The target was a YD repeat-containing protein from Bacillales.

Target sequence: MAVFVLMLKEFEDEERVVYQYGPNEDLMGRIEYDKKNGVINQLSQIDSQEFADEFFFKRAGRRLSRMIIKENQNFVDRTTIES

Starting nanobody, numbered sequentially rather than by an antibody scheme: QVQLVESGGGLVQAGGSLRLSCAASGLVSRIRLMAWFRRAPGKEREFVAAINTRGGTTYYADSVKGRFTISRDHAKNTVSLQMNSLRPEDTAVYYCAAALIIVERFIPDEEFYDYWGQGTRVTVSA

Here is the predicted structure of the unmutated complex.
Amino acid sequence: MAVFVLMLKEFEDEERVVYQYGPNEDLMGRIEYDKKNGVINQLSQIDSQEFADEFFFKRAGRRLSRMIIKENQNFVDRTTIES
Amino acid sequence: QVQLVESGGGLVQAGGSLRLSCAASGLVSRIRLMAWFRRAPGKEREFVAAINTRGGTTYYADSVKGRFTISRDHAKNTVSLQMNSLRPEDTAVYYCAAALIIVERFIPDEEFYDYWGQGTRVTVSA
């Protein structure tokens, strides 16, 4: 079964970019890229009995890493990952 | 571009020690994390240890804690793995890896590493 991961940019400044990630707009965790230290951090988890946070965060982390490394740090407002 | 070259592998008896080295060259200033993985015969590659290139924080797999020490020589862009109290199950090809971005929760996950060495063989005899 295909699983959909939605990422929405919450904000971006000179020090970091923050995305919400999750199965839908009403159920999101938060992921950040710390531009100075080169670190992707989890700010909050998806809080759900139905959706495992680890699955969503891992895919969000891979997508965000790709934006940084392969897409010239072009942080799009909205993106989706279909597994 | 980053190139990683491992050295120091060999044959050692159980209870012995080895020190592996990994020399990084190219655009090394962009590396944020350096790590060792290993692949035993017939098994998937697994995480061993990592070191953050800023601040020097270290990470270890449970199976090697207290026996292995990862360290970094800032001047030579070299990462070393001191392996003490070796066991037959430590027999593997050891790979150096580097990541440009740290994803703290997935440091043990090889898919988040961008550059890999060719590996150095370690054999631990009973």

However plausible they look, the structures and binding effects described here were all computed, not measured.

## Step 1: V103Q

The V103Q variant was predicted to bind less tightly than the starting design, which remained the baseline. In CDR3, both valine and glutamine rested against target I40. The contact survived, but a polar amide was probably a poorer partner for that hydrophobic side chain.

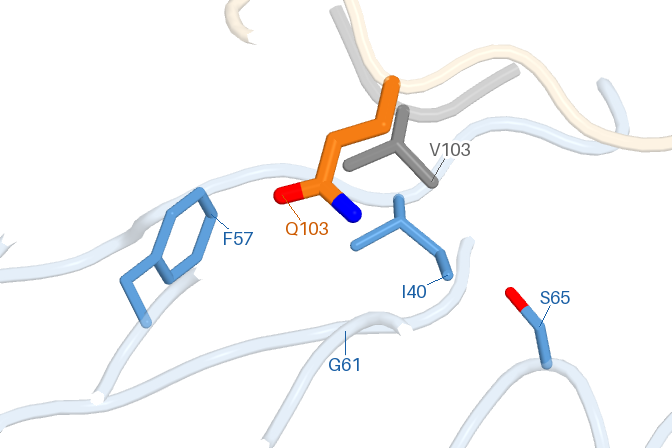
V103Q near target I40, F57, G61 and S65, with the old side chain gray, the new one orange and target residues blue. Each close-up shows one of several predicted models, with close polar atoms joined by dashes; a bond that most other predictions lack is treated as absent in the text.

## Step 2: R32G/F106S

With R32G/F106S, predicted affinity worsened. R32 in CDR1 had only grazed the target, whereas F106 in CDR3 had lain against target E54, F57 and K58. Neither replacement held a steady contact. Binder R105 also lost its salt bridge to target D53 and some packing, although new hydrogen bonds formed elsewhere. Removing the aromatic ring seemed the likelier cause, but neither substitution was tested alone.

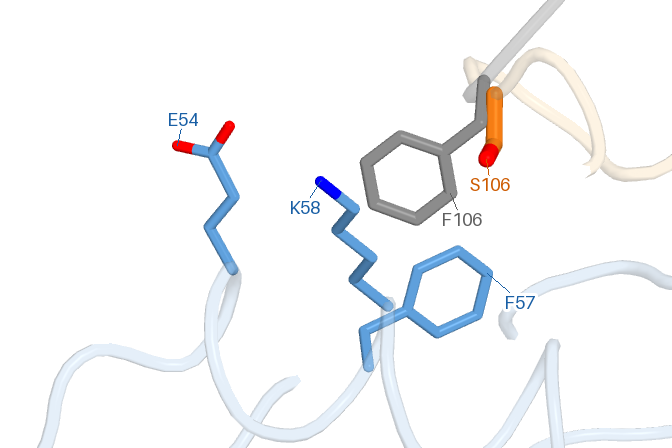
F106S beside target E54, F57 and K58.

## Step 3: I101V/E104Q

I101V/E104Q moved computed affinity up and became the baseline. The smaller valine kept isoleucine's contacts with target Y33, I40, I68 and I69. Further along CDR3, E104 had only brushed target V39 and I40, while Q104 made a backbone-to-backbone hydrogen bond with I40. Better pairing with this target strand may have helped, though the credit belonged to the two substitutions jointly.

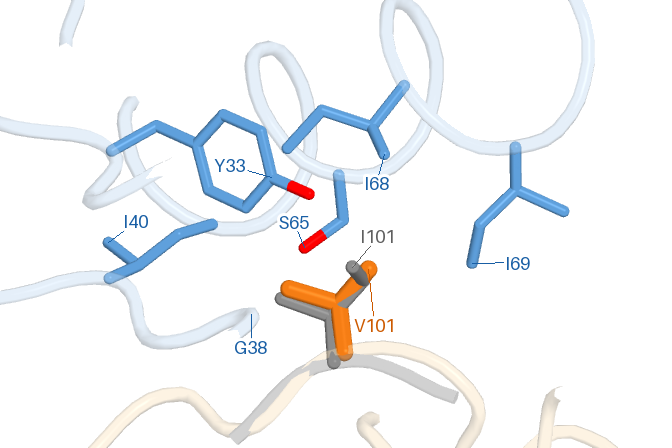
I101V among target Y33, I40, I68 and I69.

## Step 4: I102A/Q104R

For I102A/Q104R, modelled affinity declined sharply. Both positions kept their backbone hydrogen bonds, A102 still touched target V39, and R104 added contact with target N41. Binder F112 lost contact with target G61. These modest changes hardly explained so large a drop, although alanine presumably covered less of V39.

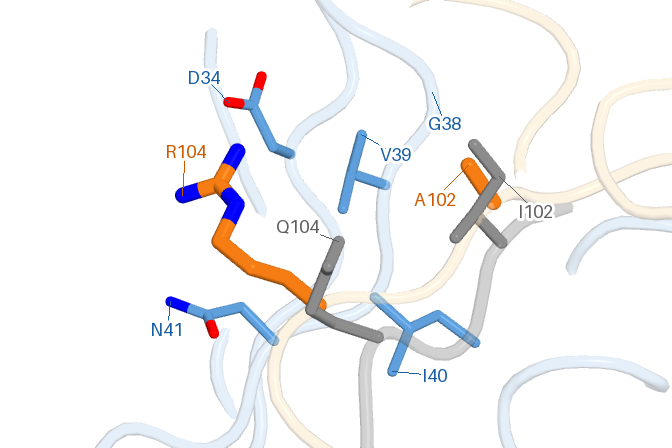
I102A/Q104R along target G38, V39, I40 and N41.

## Step 5: I102L

Predicted binding with I102L worsened. Leucine preserved the backbone bonds to target G38 and I40 and the contact with V39. Elsewhere, binder R54 lost its hydrogen bond to target K36, and binder F106 left target E54 and F57, while binder V103 and I107 gained helix contacts. Isoleucine's beta branch, which favors an extended backbone, may have positioned the loop better.

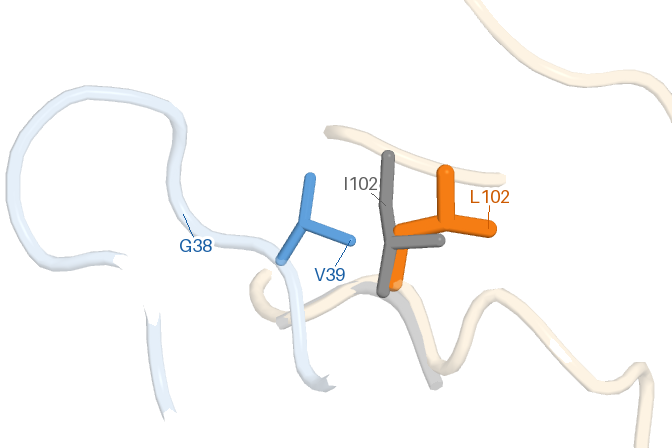
I102L beside target G38 and V39.

## Step 6: D109E

The D109E complex was predicted to be weaker than the baseline. D109 in CDR3 had formed a salt bridge with target K58, which glutamate scarcely contacted. The charge was unchanged, so the extra methylene probably put the carboxylate out of position.

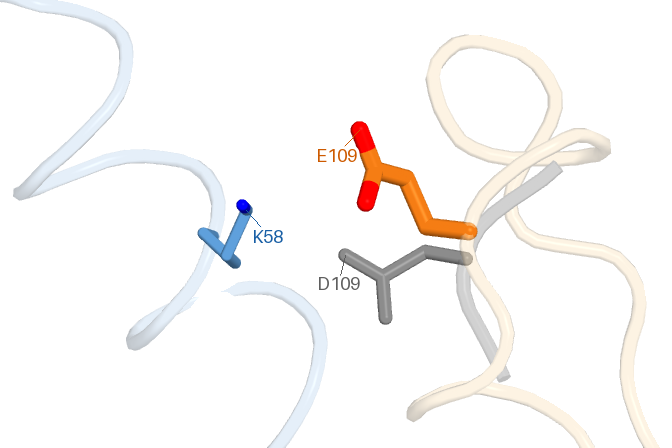
D109E near target K58.

## Step 7: V101I/I102L

With V101I/I102L, expected affinity fell. Both residues kept their target partners, but the surrounding contacts rearranged just as in step 5, including the losses at binder R54 and F106. That pointed to leucine at 102 as the problem, and restoring isoleucine at 101 did not rescue it.

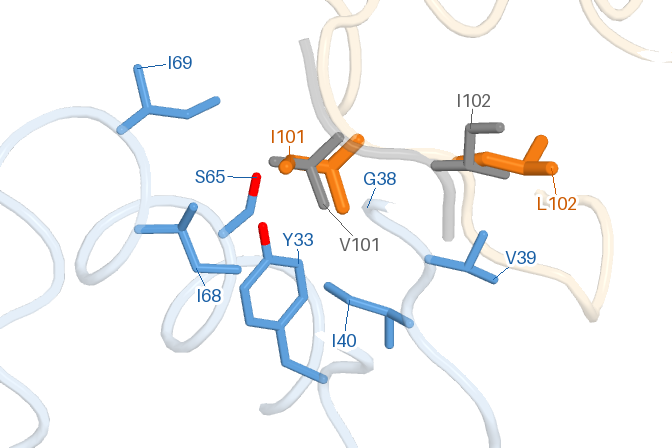
V101I/I102L with target Y33, V39, I40, I68 and I69.

## Step 8: F106L/D114Q

F106L/D114Q raised computed affinity, and both substitutions were carried forward. L106 kept contact with target F57 and K58 but gave up E54, as did binder R105, while binder V103 gained contact with F57. Near the end of CDR3, Q114 settled against target I69, which aspartate had only skimmed. A neutral amide plausibly suited that hydrophobic neighbor better than a charge, but the two effects were not separated.

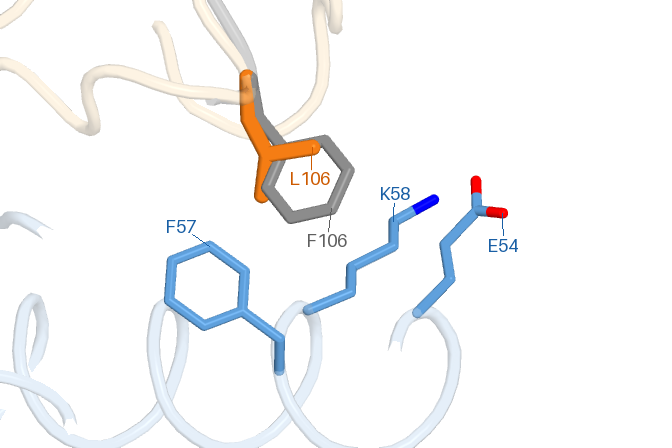
F106L beside target E54, F57 and K58.

## Step 9: D109Q/E111W

For D109Q/E111W, predicted affinity dropped steeply. Both CDR3 acids had formed salt bridges with target K58, and E111 also with target R62. The variant could not be placed reliably, so its contacts were unknown. Losing both negative charges opposite a basic helix face was a reasonable explanation, with tryptophan's bulk a possible contributor.

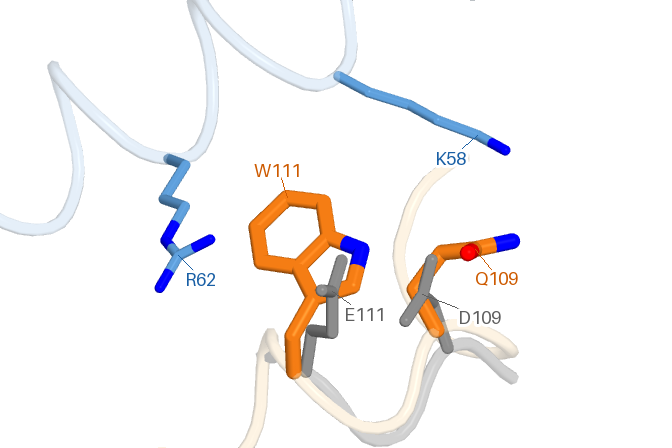
D109Q/E111W with target K58 and R62.

## Step 10: I102H

Modelled binding with I102H became much worse. Histidine retained the backbone hydrogen bonds but lost the side-chain contact with target V39. Binder E111 and F112 also lost their interactions with target K58, though F112 reached target S65. A polar ring apparently fitted this strand poorly, with effects further along the loop.

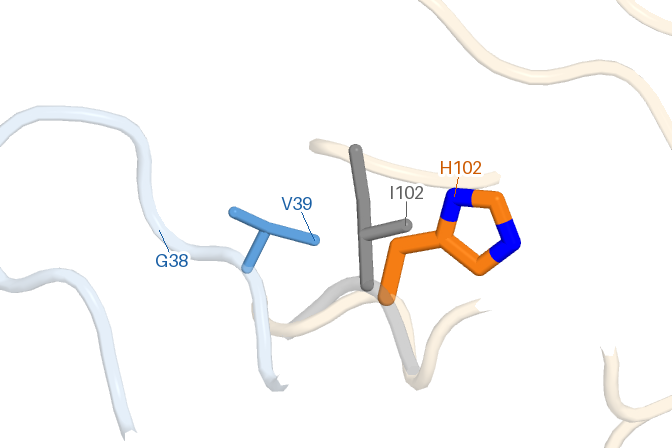
I102H beside target G38 and V39.

## Step 11: R30F/V101L

The R30F/V101L variant was predicted to bind less tightly than the baseline. In CDR1, F30 lost arginine's faint contact with target I69. L101 kept target Y33, I68 and I69 but traded I40 for G38 and S65, suggesting that leucine sat differently in the hydrophobic patch between strand and helix.

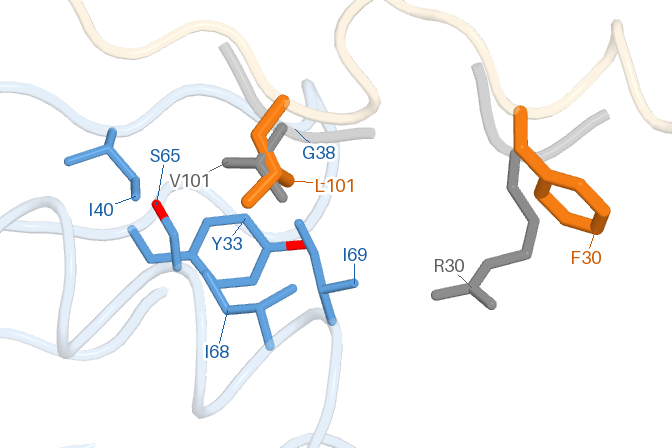
R30F/V101L with target Y33, G38, I40, S65, I68 and I69.

## Step 12: R30Q

With R30Q, predicted affinity stayed about the same, and the baseline kept R30. Glutamine also lost the glancing contact with target I69, which therefore seemed dispensable. This made V101L the stronger suspect in step 11, without excluding a penalty specific to phenylalanine.

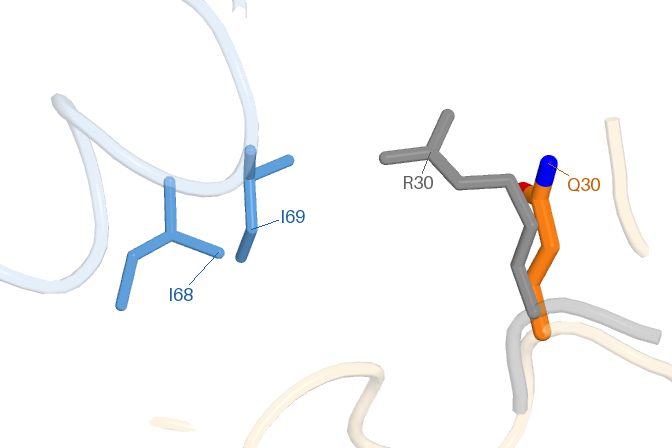
R30Q near target I68 and I69.

## Step 13: V103K/Q104L

V103K/Q104L sent computed affinity far down. V103 had nestled against target I40 and F57, and Q104 had bonded to the backbone of I40. No trustworthy binding arrangement emerged for the variant. Putting lysine's charge between hydrophobic residues was probably costly, though leucine's share remained unknown.

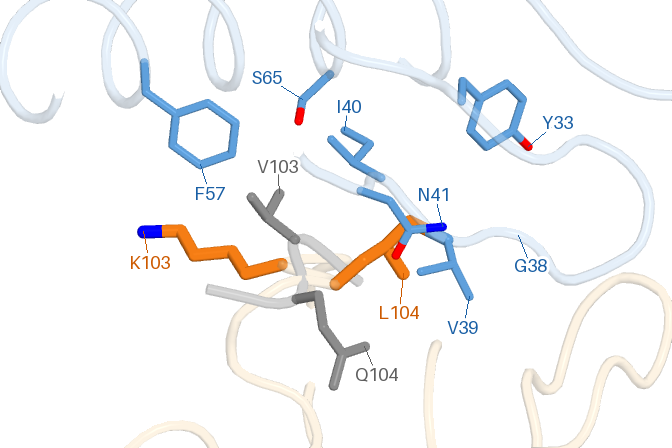
V103K/Q104L with target V39, I40, N41 and F57.

## Step 14: R105H/L106E

For R105H/L106E, expected affinity declined. R105 had hydrogen-bonded to target Q42, and L106 had leaned on target F57 and K58, but neither replacement held a stable contact. The binder shifted, gaining contacts through its R32 and V103 while losing others, including the salt bridge from its D109. Glutamate may have been poorly suited to lie beside F57, but it was not tested alone.

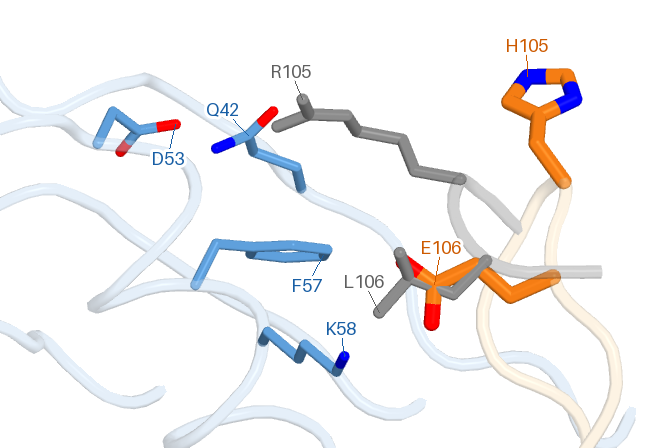
R105H/L106E with target Q42, D53, F57 and K58.

## Step 15: R105L

Predicted binding with R105L improved, giving a new baseline. Leucine exchanged arginine's hydrogen bond to target Q42 for packing against both Q42 and F57. Covering more of the aromatic ring was probably worth more than a polar bond that had to compete with water.

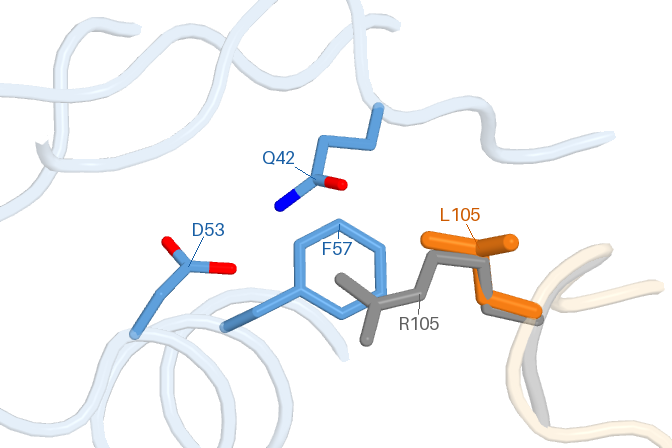
R105L beside target Q42, D53 and F57.

## Step 16: D109N/F112L

The D109N/F112L complex was predicted to be far weaker than the baseline. D109 had paired with target K58, and F112 had covered target K58, G61 and R62. The variant's placement was too uncertain to assign contacts. Asparagine removed a charge, and leucine removed a flat ring suited to the space above a helical glycine, so either could have contributed.

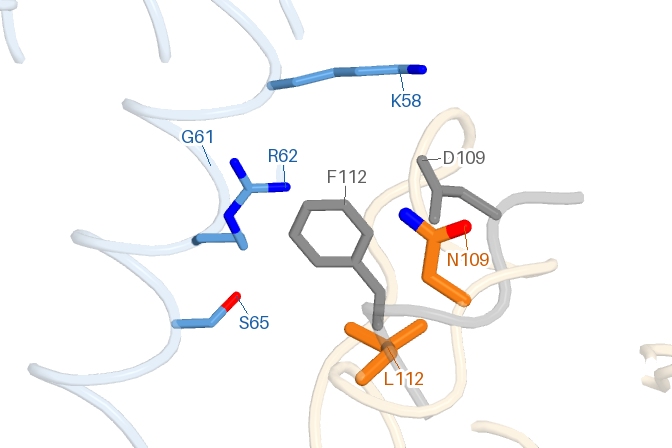
D109N/F112L with target K58, G61, R62 and S65.

## What the predictions favored

The best design came from step 15 and carried I101V/E104Q/R105L/F106L/D114Q. It was predicted to bind far better than the starting nanobody, with a confidently modelled interface.

Final sequence: QVQLVESGGGLVQAGGSLRLSCAASGLVSRIRLMAWFRRAPGKEREFVAAINTRGGTTYYADSVKGRFTISRDHAKNTVSLQMNSLRPEDTAVYYCAAALVIVQLLIPDEEFYQYWGQGTRVTVSA

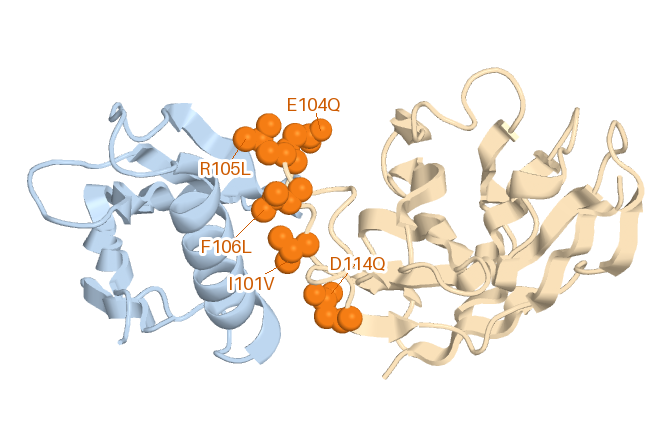
The final complex, with the target pale blue, the binder pale orange and side chains changed from the start as orange spheres.

CDR3 carried nearly the whole interface, helped by a hydrogen bond from R54 in CDR2 to the backbone of target K36. The predictions favored backbone pairing of binder 102 and 104 with the target strand at G38 and I40, supported by beta-branched side chains: valine at 101 against target I40, I68 and I69, isoleucine at 102 over V39, and valine at 103 against I40 and F57.

On the helical surface, they favored leucines at binder 105 and 106 around target F57, with binder L100 and Q114 against target I69. The best design also kept D109 and E111 facing the target's basic K58 and R62, and the ring of F112 over target G61.

The predictions argued against replacing binder I102, even with leucine, and against lengthening D109. On the less direct evidence of paired substitutions, they also disfavored leucine at 101, a small polar or acidic residue at 106, and removal of the two acids or the ring at 112. At 103, both variants with a polar or charged side chain lost predicted affinity, so that position was best kept hydrophobic.